Mutations in a minibinder against Rhizobium aldolase

Target, aldolase from Rhizobium: MTVFEDREKALEQMYFLDSDMAFRVRSRRDRLVARWVCGMTGADSDAYIGEIITLRVTGADDEGLIAKMVADIRAAGKDVDAKALRARMEMLTADAMRDLARPL

Starting binder: SELERELRKALKAGDMKRVLQIAQKAIARMKKEPGLSEEEIKRRARAILRLAIRLAKEFGIGERMEEAADYIYEVYFGQ

All structures and binding effects described here were computed, and none was measured.

1. E74W/Q79D was predicted to give a far worse binder than the starting design. In binder helix 4, Glu74 had lain against target Phe23 and Ser27 and made a backbone hydrogen bond to Arg31. Tryptophan touched only Phe23 and Arg24, while binder Asp79 gained a backbone hydrogen bond to target Arg28. The two mutations' effects could not be separated.

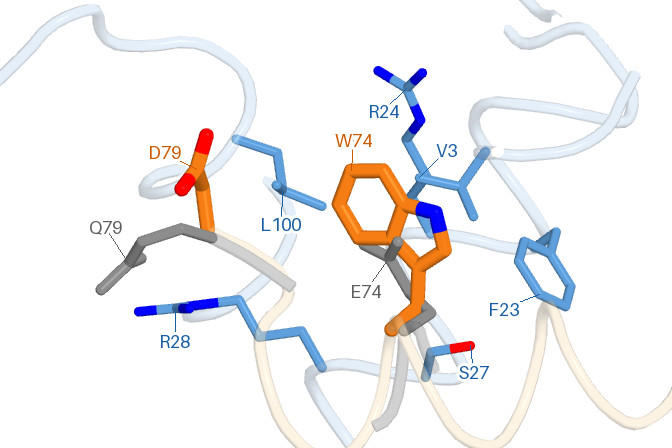
E74W/Q79D near target Phe23, Arg24, Ser27, Arg28 and Leu100, with old side chains gray, new ones orange and target residues blue. These views use one predicted model apiece and draw its polar contacts as dashes; the discussion ignores those that don't recur across predictions.

2. Against the running best, still the starting design, A68L was predicted to bind far more weakly. Binder Ala68, in helix 4, had rested on target Val57. The larger leucine may have fitted this spot poorly, but the candidate yielded no reliable model of the complex to inspect.

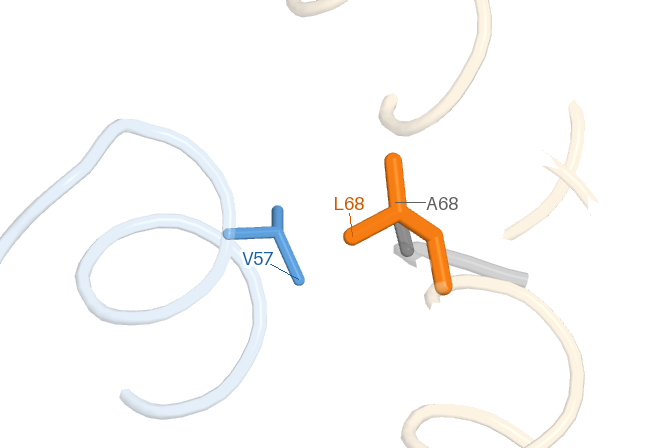
A68L beside target Val57.

3. With E74K adopted, the target was expected to be held far more weakly. Lysine kept the contact with target Phe23 and the backbone bond to Arg31, but exchanged Ser27 for Arg24. A positive charge was probably unwelcome beside this arginine-rich target helix.

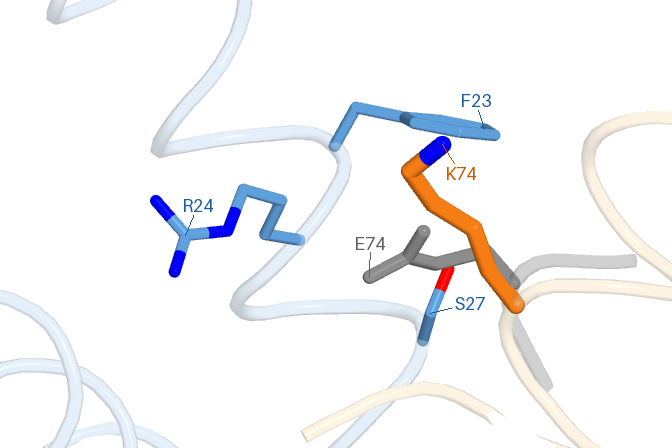
E74K with target Phe23, Arg24 and Ser27.

4. When V75S was put into the binder, predicted affinity fell sharply. Binder Val75, in helix 4, had nestled among target Ser27, Arg31 and Ile53, its backbone hydrogen-bonded to Arg31. Serine retained only Ile53, suggesting that it was too small and polar to fill this space between target helices.

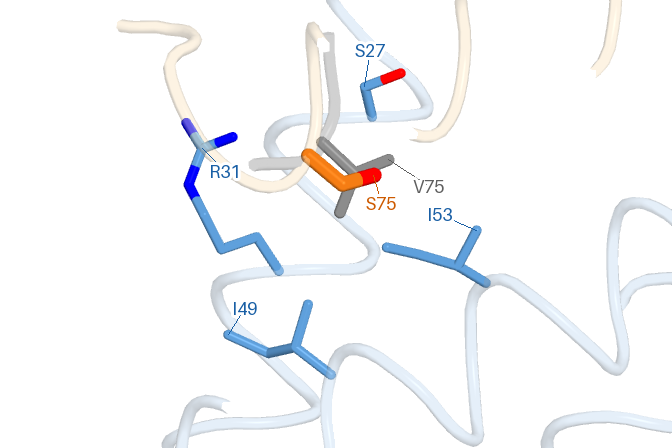
V75S among target Ser27, Arg31, Ile49 and Ile53.

5. With I72V, modelled binding came out about equal to the running best. Shortening this helix 4 side chain by one carbon left it only grazing target Ile53, so close packing there appeared dispensable. The mutation was not carried forward.

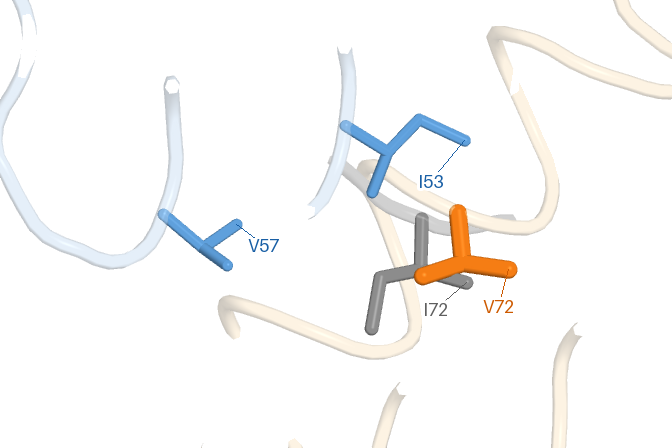
I72V near target Ile53 and Val57.

6. For the I72F/G78W candidate, computed affinity declined. Binder Phe72 still met target Ile53. In the binder's terminal loop, Trp78 lay across target Arg28, Arg31 and Leu32, but the backbone hydrogen bonds from binder positions 74 and 78 to Arg31 disappeared. Added bulk at either site may have displaced the backbone.

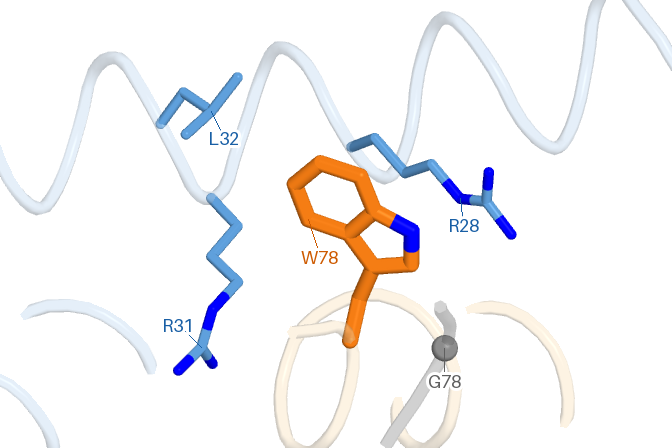
G78W with target Arg28, Arg31 and Leu32.

7. L20G/Y71G was predicted to make a much poorer binder. Binder Leu20, in helix 2, had covered target Val57. Binder Tyr71, in helix 4, had spanned target Phe23, Ile53, Arg56 and Val57 and hydrogen-bonded to Asp30. The candidate could not be placed reliably on the target, perhaps because the glycines removed this packing and loosened the helices.

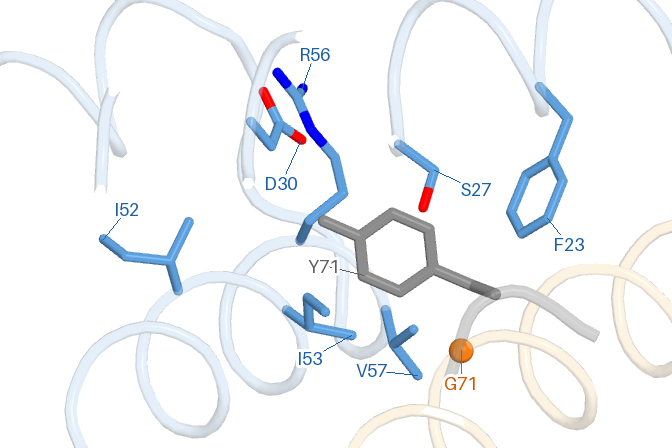
Y71G with target Phe23, Asp30, Ile53, Arg56 and Val57.

8. The K17L candidate and the running best were predicted to bind about equally. In binder helix 2, lysine had touched target Thr58, whereas leucine touched Thr54. Trading one threonine for another and dropping the charge seemed to matter little, and the starting design was retained.

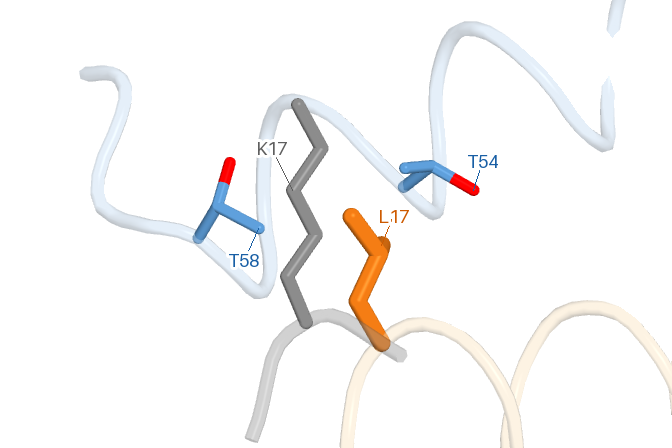
K17L beside target Thr54 and Thr58.

9. With A28L/Y76Q adopted, the target was expected to be held more tightly. Binder Ala28, in helix 2, had made no lasting contact, whereas leucine reached target Asp46. In helix 4, binder Gln76 kept the tyrosine's contact with target Ile53 but lost Ile49. The leucine's reach plausibly helped, although neither mutation was tested alone. This candidate became the running best.

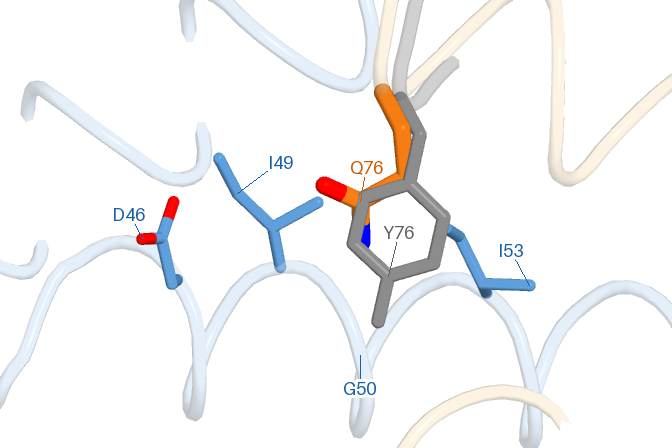
Y76Q near target Asp46, Ile49, Gly50 and Ile53.

10. When L28I/Q79I was introduced, predicted affinity fell. Binder Ile28 still touched target Asp46. Binder Ile79 preserved the loop's backbone bonds to target Arg28 and Arg31 and its packing against Leu100, but could not replace the glutamine's hydrogen bond to Arg24. Binder Glu74 also lost its backbone bond to Arg31. These polar losses may have contributed.

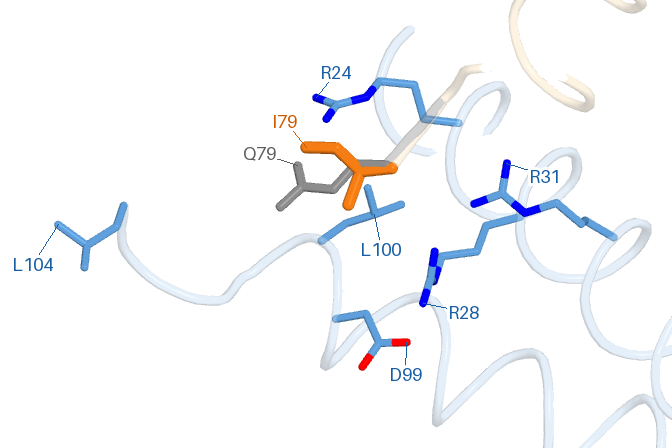
Q79I with target Arg24, Arg28, Arg31, Asp99 and Leu100.

11. With L20Y/E74A, modelled binding came out weaker than for the running best. Binder Tyr20 kept target Val57 but exchanged Thr54 for Thr58. Binder Ala74 retained only target Phe23, giving up Ser27, the backbone bond to Arg31 and a salt bridge that glutamate made with Arg24 in the running best. The terminal loop also lost its backbone bonds to target Arg28 and Arg31, suggesting a looser grip on that helix.

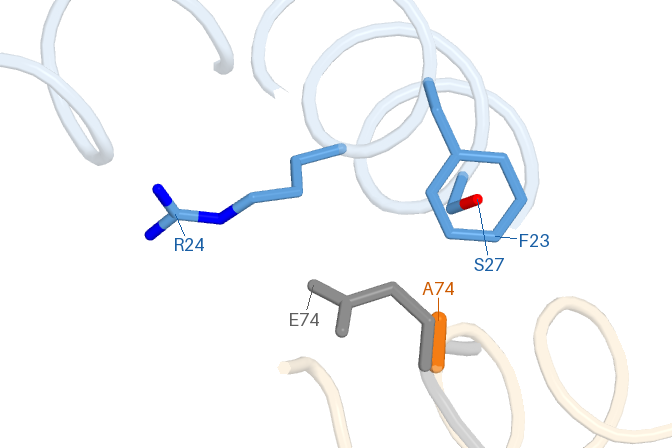
E74A beside target Phe23, Arg24 and Ser27.

12. For the L20I candidate, computed affinity improved. Isoleucine touched target Thr54 and Val57, as leucine had, and binder Lys17 regained target Thr58. The differently branched side chain may have fitted more snugly, although the contacts explained little of the gain. L20I joined A28L/Y76Q in the running best.

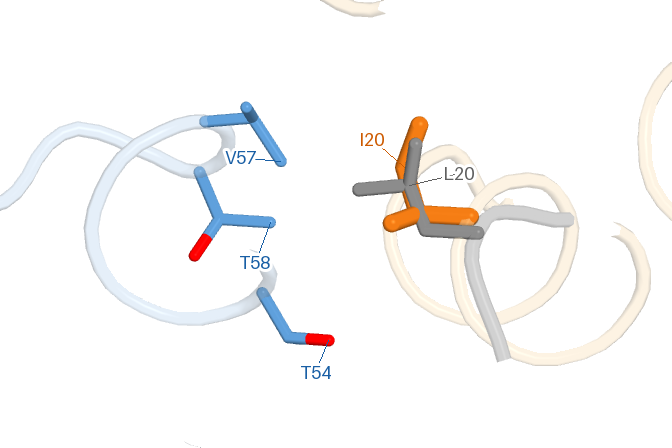
L20I with target Thr54, Val57 and Thr58.

13. L28G/E74H was predicted to yield a far worse binder. Binder Gly28 no longer reached target Asp46. Binder His74 stayed against target Phe23 and Arg24 but lost the salt bridge, the Ser27 contact and the backbone bond to Arg31. Either mutation, or both, could have been responsible.

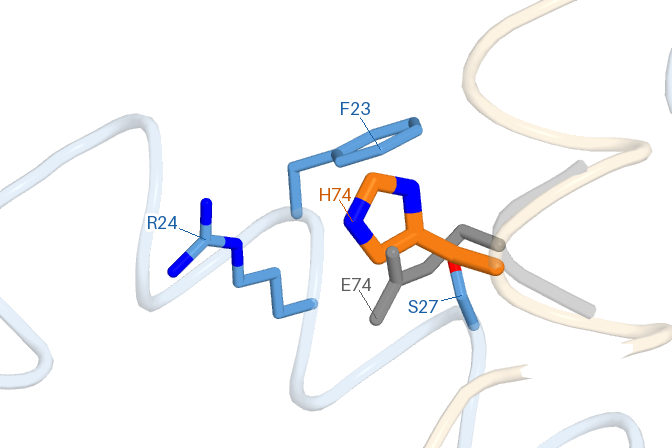
E74H near target Phe23, Arg24 and Ser27.

14. Against the running best, M16F/Q76Y was predicted to bind more tightly. Binder Met16, in helix 2, had lacked a stable contact, and phenylalanine only brushed target Val57. Whereas binder Gln76 had met only target Ile53, the restored tyrosine lay against Asp46, Ile49 and Ile53 and hydrogen-bonded to the backbone of Asp46 and Gly50. This pointed to the tyrosine, though its effect was not isolated. Both mutations were carried forward.

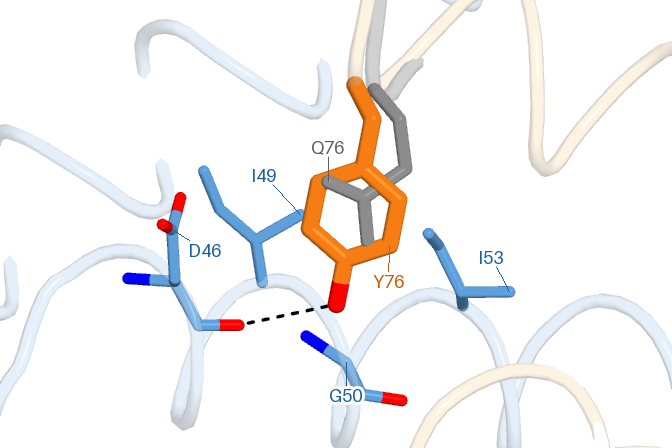
Q76Y among target Asp46, Ile49, Gly50 and Ile53.

15. With Q24M/A68L adopted, the target was expected to be held more weakly. Binder Gln24, in helix 2, had hydrogen-bonded to target Thr54 and the Gly50 backbone. Methionine touched Gly50 and Ile53 but made neither bond. Binder Leu68 rested on target Val57, so leucine could be accommodated, although candidate 2 suggested a cost. The decline therefore could not be assigned to the lost bonds alone.

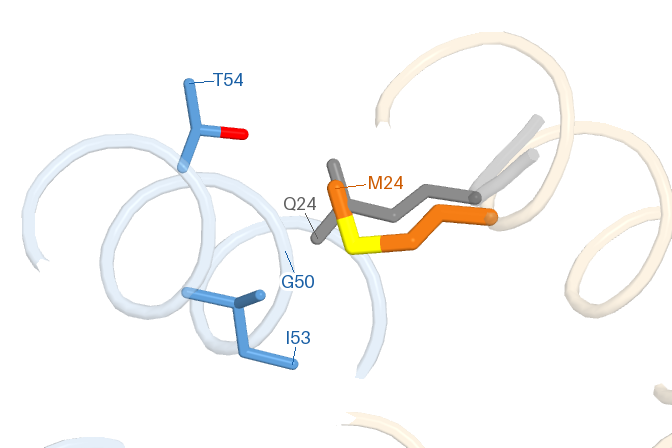
Q24M with target Gly50, Ile53 and Thr54.

16. When K17H was put into the binder, predicted affinity held steady. Histidine lay against target Thr54 and Thr58 just as lysine had, consistent with the tolerance seen for leucine at this position. The running best was unchanged.

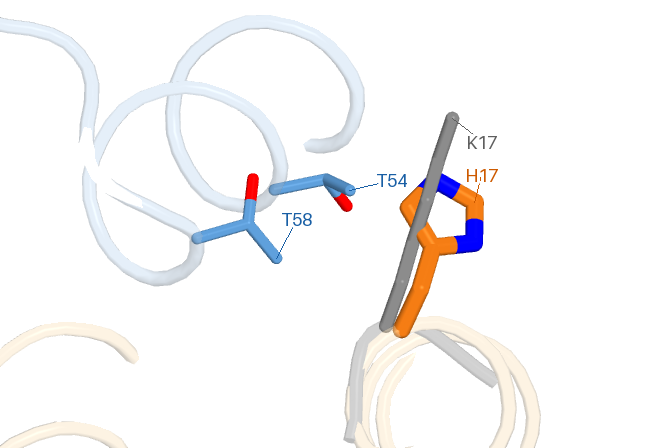
K17H beside target Thr54 and Thr58.

The best design overall was candidate 14, which differed from the start by M16F/L20I/A28L. Its interface was modelled with confidence, and it was predicted to bind far better than the starting design.

Final binder: SELERELRKALKAGDFKRVIQIAQKAILRMKKEPGLSEEEIKRRARAILRLAIRLAKEFGIGERMEEAADYIYEVYFGQ

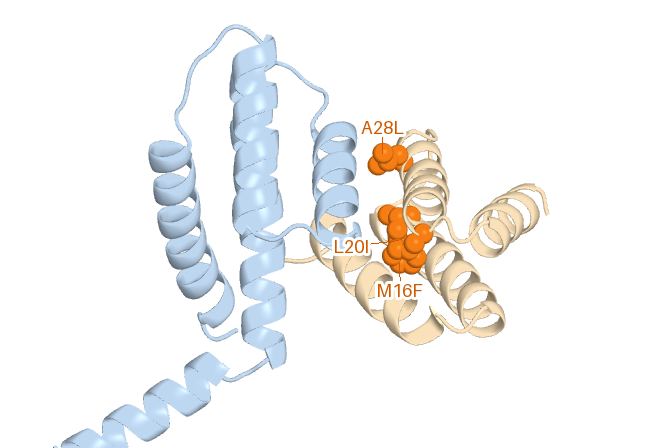
The final complex, with the target pale blue, the binder pale orange and the side chains that differ from the start as orange spheres.

The predictions favored an interface built around binder helix 4. Its Tyr71 and Tyr76 combined aromatic packing around target Ile53 with hydrogen bonds, while position 75 suited a hydrophobic valine and position 68 a small alanine. Against the target's arginine-rich helix, the preferred binder residues were an acidic Glu74, a flexible Gly78 and a polar Gln79. Binder helix 2 did best with Ile20 on target Val57, a hydrogen-bonding Gln24 at target Gly50 and Thr54, and Leu28 reaching target Asp46. The preferences at binder positions 20, 68, 74 and 75 had support from single mutations, whereas the others, and the retention of Phe16, rested on paired changes.

Binder position 17 tolerated leucine or histidine, and position 72 tolerated valine. The predictions disfavored replacing binder Glu74, enlarging Ala68 or putting serine at 75. Less certainly, they also argued against glycine at helical contact sites, bulky aromatics at 72 and 78, and nonpolar substitutes for Gln24 and Gln79.